Scientist: The target is a bacterial HIT domain-containing protein: MADTTSQKPHCIVCKQDNATVPLLTLTFQDNQFAICPQHLPILIHNPQMLVGILPGAENLKEADHGDQ

The starting antibody Fv, numbered sequentially along each of its heavy (HC) and light (LC) chains, is: VH: EVQLVESGGGLVQPGGSLRLSCAASGFTINPGYMNWVRQAPGKGLEWVGEIFIYKDTSTTHYAESVKGRFTISRDDSKNSLYLQMNSLKTEDTAVYYCARLRRLKPPGESPYYKMDPWGQGTTVTVSS VL: DIVMTQTPLSLSVTPGQPASISCKSSQSLRYYNVDRGVNWVLQKPGQSPQRLIYENEPRDSGVPDRFSGSGSGTDFTLKISRVEAEDVGVYYCMQTLYLTTFGQGTKLEIK

Structure prediction before any mutation:
Amino acid sequence: MADTTSQKPHCIVCKQDNATVPLLTLTFQDNQFAICPQHLPILIHNPQMLVGILPGAENLKEADHGDQ
Amino acid sequence: EVQLVESGGGLVQPGGSLRLSCAASGFTINPGYMNWVRQAPGKGLEWVGEIFIYKDTSTTHYAESVKGRFTISRDDSKNSLYLQMNSLKTEDTAVYYCARLRRLKPPGESPYYKMDPWGQGTTVTVSS
Amino acid sequence: DIVMTQTPLSLSVTPGQPASISCKSSQSLRYYNVDRGVNWVLQKPGQSPQRLIYENEPRDSGVPDRFSGSGSGTDFTLKISRVEAEDVGVYYCMQTLYLTTFGQGTKLEIK
């Protein structure tokens, strides 16, 4: 087996797979990840929570939170 | 100073139920990852389950040995975590710890994985 | 799912001598082409577990620099360059790349 993850696709945050939640595919730095809609807002608004979870997340900036 | 304090342990008969509490201070459990880990007498550490808390939602995972019998929940207003244990078996006898899990990456360094703090533990004894 | 296997399960060391504990995972801990390490946890007699060190990272605040971790893939090692009396206890490796699993523990005693 290749030296990539041996787990079936799952949300990088909550670790649930597509039997339980829908998964959105994202690509970042030549890798493919998955995130569920419930936790996609973390990537958008609070990406520092993904540091140590999504490789390279330390360089991401949050979207403008505006008073909305 | 961050702290976790477990409570609710005791003696219970097989088939019984018990609810453990874990009170956090010095940090908020929402958002974050919280874990239950147990240790049977004279044995090693065994992961029991994890809850990820984010705003109004939570996601749980359980060890196969407790799946369907144990439930992790939280109460944000009390900054507390719970472990509901049903259909208890003698092999569930253990000290139960709660622990916080964080993942951090300092600039220019490898990611940290921290499971700290740990509580002092609460003892559950399941016997006839 | 991921089984962590420690060797030895028991270790008796003369004070001042080195000690080495091995931890092997049943699957690679590489995550999307990034090597990930293990955490080492120490449980001193009569105490709760406490975090010790993550792989090769600098030790946590209050952890003596005689402790070092290393490894990648499936093979990981904790080394103590000079064992002291305060180091007695049970050492666990753990991975949390996936759902958390612990090794069986290695009991360190002083001869």

Colleague: All the structures and binding effects here are computed predictions, not measurements.

Scientist: Does HC p.Thr57Asn, in CDR-H2, help or hurt?

Colleague: It hurts predicted binding. HC Thr57 rests against target Gln38 and hydrogen-bonds to it. Asparagine is also polar, but its different shape may suit that spot less well. The variant has no reliable pose to confirm this.

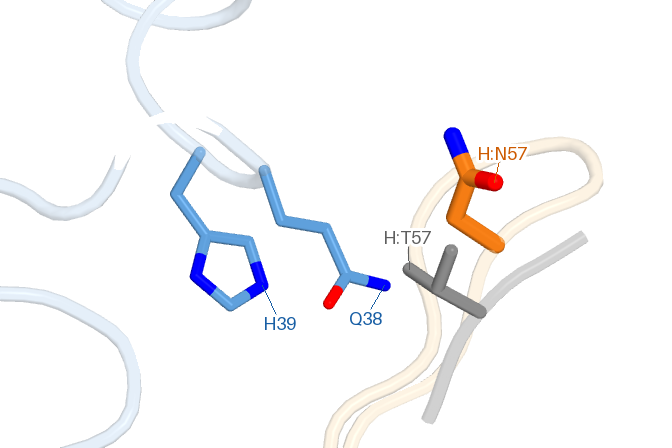
HC p.Thr57Asn is shown with target Gln38 and His39, the old side chain gray, the new one orange and target residues blue. These views use one predicted model apiece and draw its polar contacts as dashes; the discussion ignores those that don't recur across predictions.

Scientist: Might HC p.Tyr54Met, in the same loop, make a weaker binder?

Colleague: Yes, far weaker by prediction. HC Tyr54 lies against hydrophobic target Ile42 and Met49. Flexible methionine probably substitutes poorly for a broad, rigid ring, though its placement is uncertain.

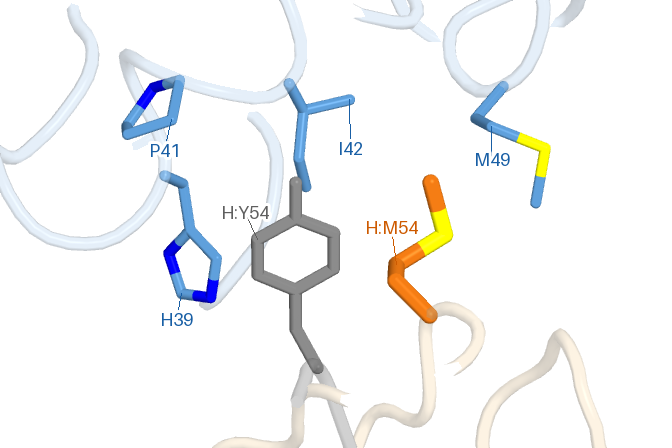
HC p.Tyr54Met is shown with target His39, Pro41, Ile42 and Met49.

Scientist: Is LC p.Tyr32Phe, in CDR-L1, deleterious to binding?

Colleague: No, it is predicted to be advantageous, and this variant becomes the incumbent, the design we build on. Tyrosine contacts target Asn31, Gln32 and Phe33. Phenylalanine keeps only Gln32, while LC Tyr31 picks up target Ile12. Shedding the hydroxyl may make the ring easier to bury, but the contacts alone don't explain the gain.

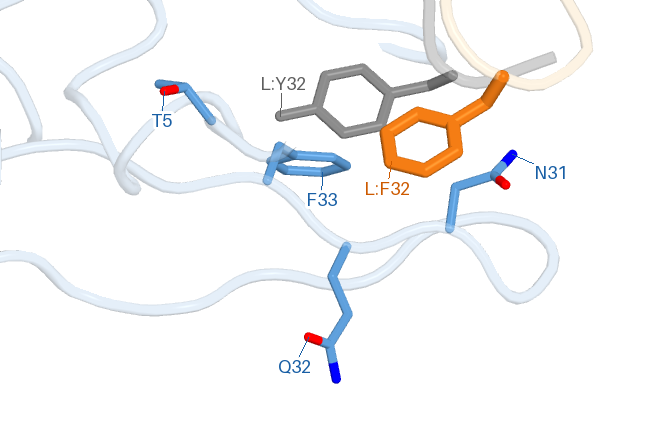
LC p.Tyr32Phe is shown with target Thr5, Asn31, Gln32 and Phe33.

Scientist: Does HC p.Tyr33Phe, in CDR-H1, outperform the incumbent?

Colleague: No, it is predicted to underperform badly, with no dependable pose. HC Tyr33 hydrogen-bonds to the backbone of target Val13. Phenylalanine lacks only the hydroxyl, so that bond probably matters greatly.

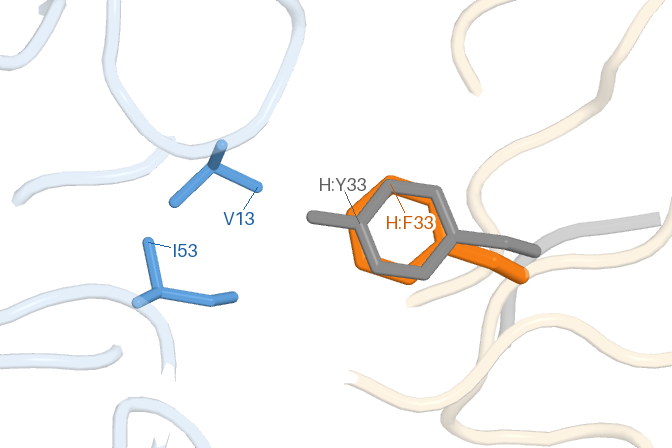
HC p.Tyr33Phe is shown with target Val13 and Ile53.

Scientist: Do HC p.Thr59Val and HC p.Leu104Ile together help or hurt?

Colleague: They hurt computed binding severely. HC Thr59, in CDR-H2, sits against target Cys14 and Gln16, while HC Leu104, in CDR-H3, just grazes target Gly52. Valine removes a hydroxyl and isoleucine moves a branch nearer the backbone. Neither can be placed reliably, and either could be responsible.

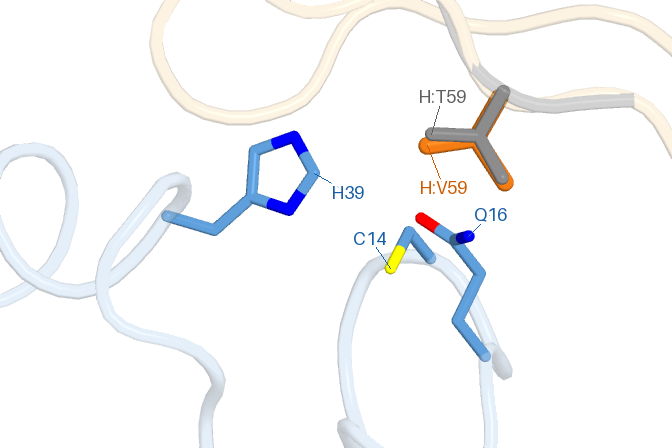
HC p.Thr59Val is laid onto the earlier design's pose, with target Cys14, Gln16 and His39.

Scientist: I wonder whether HC p.Lys105Tyr, in CDR-H3, weakens binding.

Colleague: Yes, the prediction is a weaker binder. Lysine leans on target Val51, whereas tyrosine meets target Gly52 and Pro55. A slender, charged side chain may fit here better than a ring, even one that finds new partners.

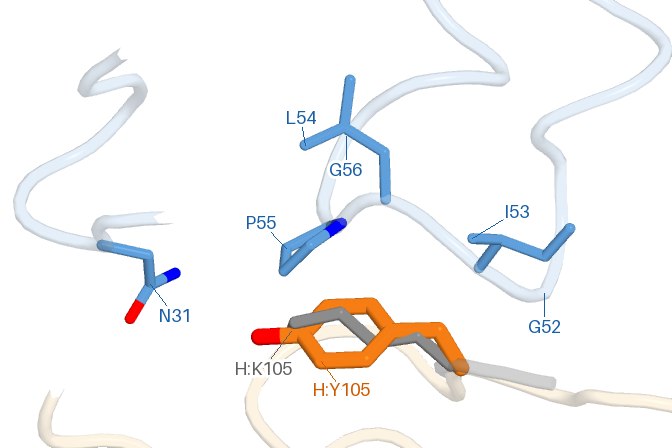
HC p.Lys105Tyr is shown with target Gly52, Ile53, Leu54 and Pro55, the old binder laid onto the new pose.

Scientist: Is HC p.Lys105Asn with LC p.Phe32Tyr deleterious?

Colleague: Yes, strongly deleterious in the prediction. The incumbent's HC Lys105 touches target Val51 and its LC Phe32 touches target Gln32; the variant's contacts are unresolved. Restoring tyrosine undoes an earlier gain, and short, neutral asparagine may add to the cost, but this round cannot separate them.

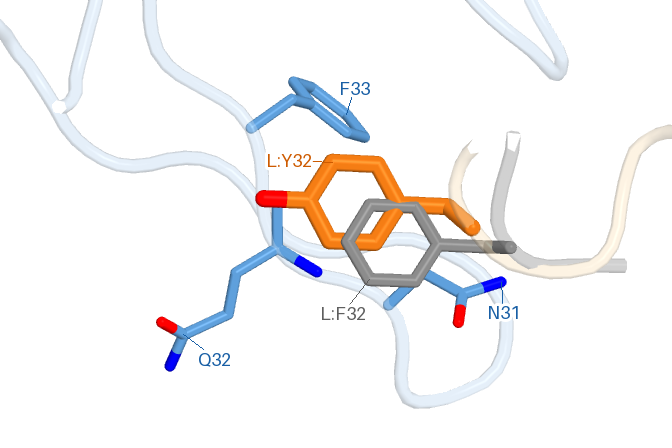
LC p.Phe32Tyr is laid onto the earlier design's pose, with target Asn31, Gln32 and Phe33.

Scientist: Does LC p.Phe32Asn outperform the incumbent?

Colleague: No, its modelled binding falls far short. The ring that meets target Gln32 is gone, and no trustworthy pose emerges. Since phenylalanine beats both tyrosine and asparagine, this position seems to prefer a nonpolar ring.

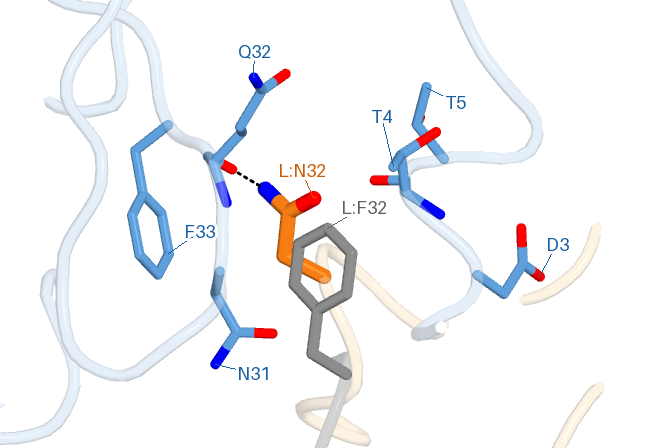
LC p.Phe32Asn is shown with target Asp3 to Thr5 and Asn31 to Phe33.

Scientist: Does HC p.Gly32Lys, in CDR-H1, help or hurt?

Colleague: It is predicted to hurt. Neither residue makes lasting contact with the target, so contacts offer no explanation. Glycine may allow a loop shape that positions neighboring HC Tyr33.

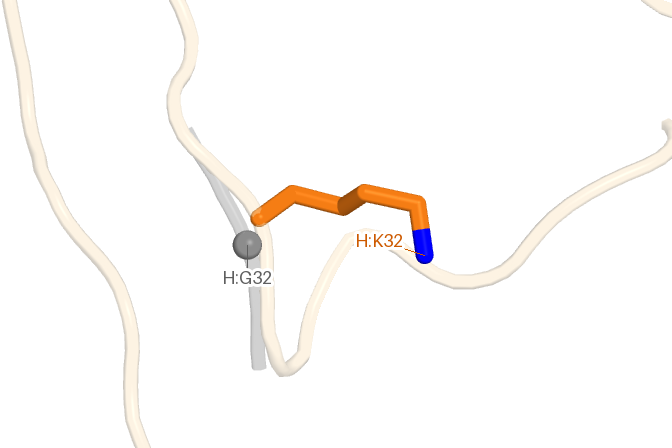
HC p.Gly32Lys is shown with no target residue close enough to draw.

Scientist: Could you tell me whether HC p.Arg102Asn with LC p.Pro58Lys makes a weaker binder?

Colleague: Not weaker; it is predicted to be stronger, and both mutations carry forward. Neither position, in CDR-H3 and CDR-L2 respectively, steadily touches the target before or after, but the pose shifts. HC Lys105 gains a backbone-to-backbone hydrogen bond with target Met49, LC Gln27 hydrogen-bonds to target Gln7, and LC Phe32 reaches target Phe28, while HC Tyr54 leaves target Met49. The benefit looks indirect, and neither mutation can take sole credit.

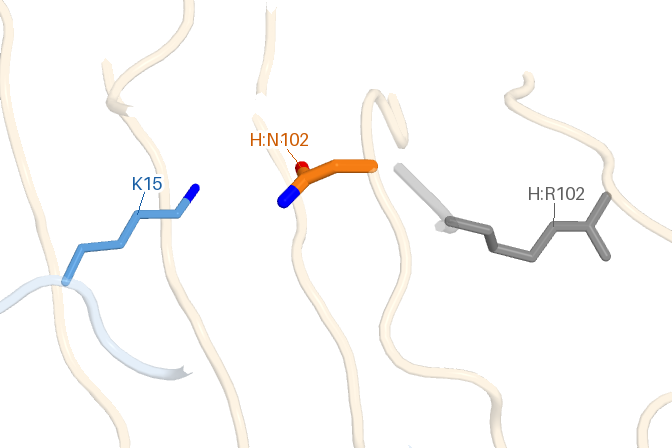
HC p.Arg102Asn is shown with target Lys15.

Scientist: Is LC p.Gln27Tyr, in CDR-L1, deleterious?

Colleague: No, it is computed to be advantageous, giving a new incumbent. Glutamine touches and hydrogen-bonds to target Gln7. Tyrosine gives up that bond and lies across target Ser6 and Gln7, so broader packing may suit this helical stretch. Elsewhere, HC Tyr33 now presses on target Val13, and the backbones of LC Thr96 and LC Tyr98 hydrogen-bond to target Lys15.

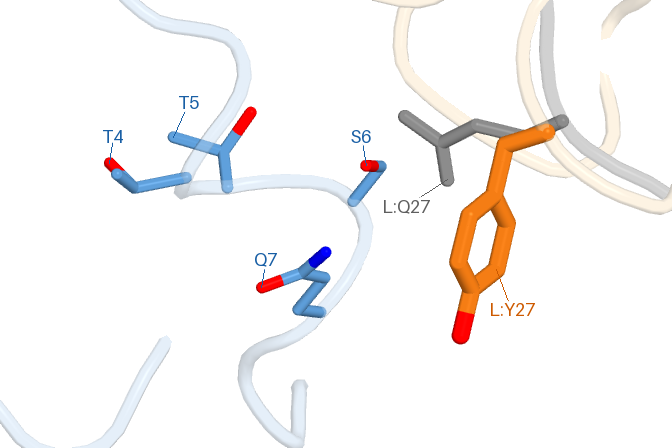
LC p.Gln27Tyr is shown with target Thr4, Thr5, Ser6 and Gln7.

Scientist: Does HC p.Leu104Phe with HC p.Lys105His outperform that incumbent?

Colleague: No, it underperforms by a wide predicted margin. HC Leu104 now contacts target Met49, and phenylalanine keeps that while adding target Ile53. Histidine retains lysine's contact with target Val51 but loses both the packing and the backbone bond with Met49. HC Tyr33 also loses packing, LC Arg36 loses its bond to the target Val51 backbone, and HC Arg103 approaches target Lys15, where like charges may repel. This round alone cannot assign blame.

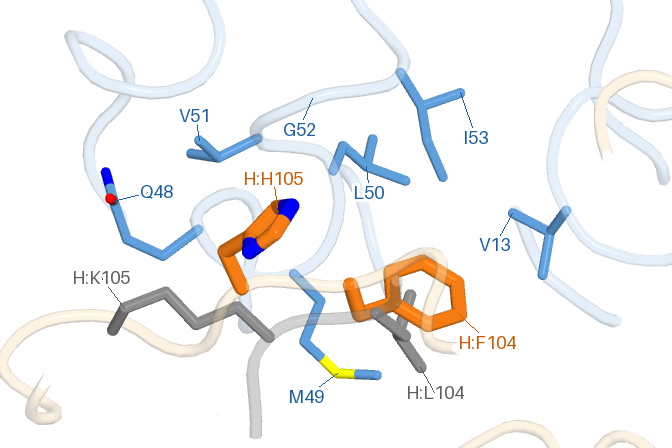
HC p.Leu104Phe and HC p.Lys105His are shown with target Val13 and Gln48 to Ile53.

Scientist: Does LC p.Leu99Ala, in CDR-L3, help or hurt?

Colleague: It hurts modelled binding. Leucine nestles against target Lys15, which alanine seems too short to reach. LC Tyr31 trades target Pro55 for His10 and Ile12, while HC Lys105 loses target Val51 and LC Phe32 loses target Phe28. The new contacts apparently don't compensate.

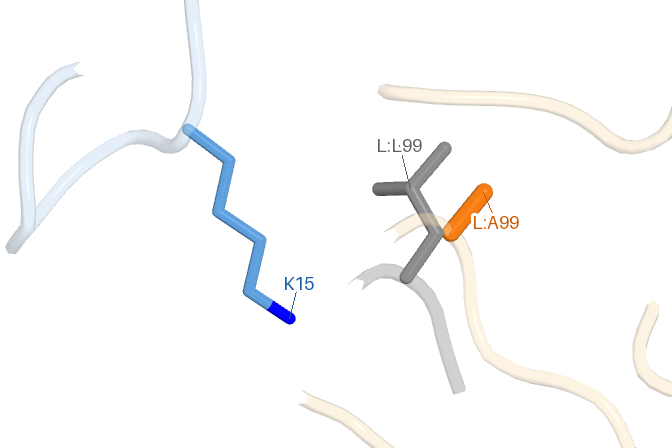
LC p.Leu99Ala is shown with target Lys15.

Scientist: Might HC p.Tyr33Met make this a weaker binder?

Colleague: Yes, it is expected to be much weaker. Tyrosine bonds to the target Val13 backbone and packs against Val13 and Ile53, while methionine merely brushes Val13. HC Arg103 gains hydrogen bonds to the backbone of target Ile12 and Val13, without making up the loss. As phenylalanine also fares badly, the position probably needs a hydroxyl held in place by a ring.

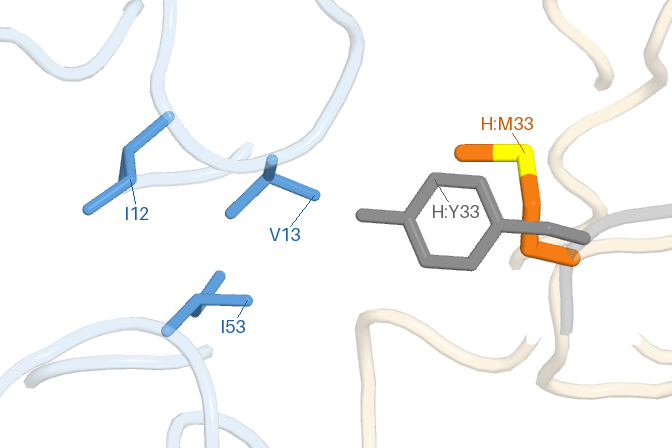
HC p.Tyr33Met is shown with target Ile12, Val13 and Ile53.

Scientist: Is HC p.Leu104Phe deleterious on its own?

Colleague: No, it is predicted to be about neutral, so the incumbent keeps leucine. The ring retains target Met49 and adds Ile53, but the backbone bonds from LC Thr96 and LC Tyr98 to target Lys15 disappear, perhaps offsetting that. The earlier pair's large loss therefore points to HC p.Lys105His, alone or in combination.

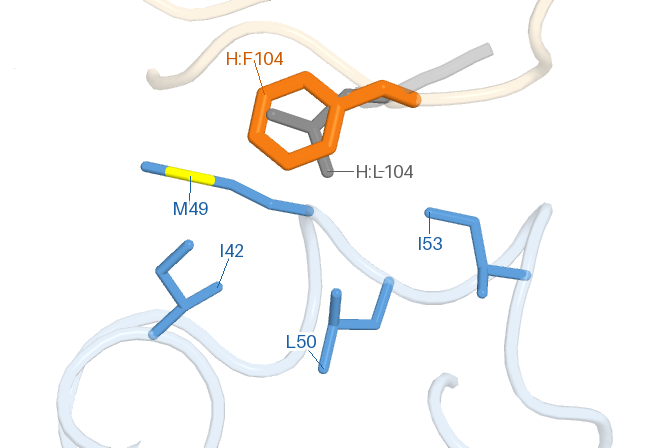
HC p.Leu104Phe is shown with target Ile42, Met49, Leu50 and Ile53.

Scientist: Which design ranks best overall?

Colleague: The one carrying HC p.Arg102Asn, LC p.Gln27Tyr, LC p.Tyr32Phe and LC p.Pro58Lys. It has a confidently modelled interface and is predicted to bind far better than the start: VH: EVQLVESGGGLVQPGGSLRLSCAASGFTINPGYMNWVRQAPGKGLEWVGEIFIYKDTSTTHYAESVKGRFTISRDDSKNSLYLQMNSLKTEDTAVYYCARLNRLKPPGESPYYKMDPWGQGTTVTVSS VL: DIVMTQTPLSLSVTPGQPASISCKSSYSLRYFNVDRGVNWVLQKPGQSPQRLIYENEKRDSGVPDRFSGSGSGTDFTLKISRVEAEDVGVYYCMQTLYLTTFGQGTKLEIK

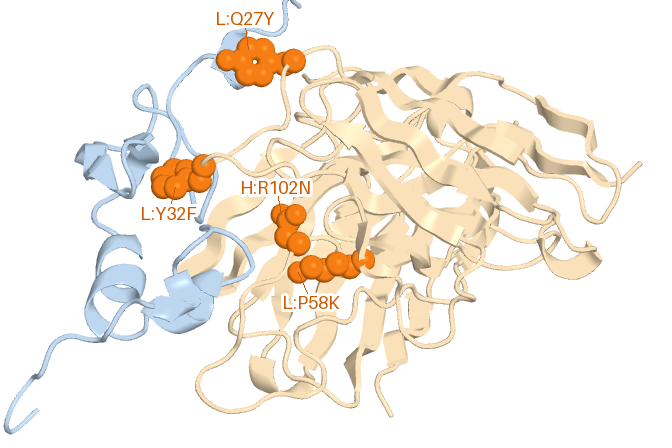
The whole final complex shows the target in pale blue, the binder in pale orange and side chains differing from the start as orange spheres.

Scientist: What does this target want from a binder?

Colleague: The predictions favor aromatic rings matched to their surroundings: HC Tyr33 with its hydroxyl on the target Val13 backbone, HC Tyr54 against target Ile42, LC Tyr27 across target Ser6 and Gln7, and hydroxyl-free LC Phe32 among target Phe28, Phe33, Leu54 and Pro55.

They also favor enclosing target Lys15 with the bulk of LC Leu99 and nearby backbone hydrogen bonds. HC Glu50 adds a salt bridge there, and HC Phe52 and HC His61 contact neighboring target Cys14, though no round tests those positions. Along target Met49 and Val51, lysine is preferred at HC position 105, while HC position 104 accepts leucine or phenylalanine. HC Asn102 and LC Lys58 are favored as a pair, despite having no steady target contact.

The predictions argue against replacing HC Tyr33 or HC Tyr54 with methionine, removing the HC Tyr33 hydroxyl, making LC Phe32 more polar, shortening LC Leu99, swapping HC Thr57 for asparagine or putting lysine in place of HC Gly32.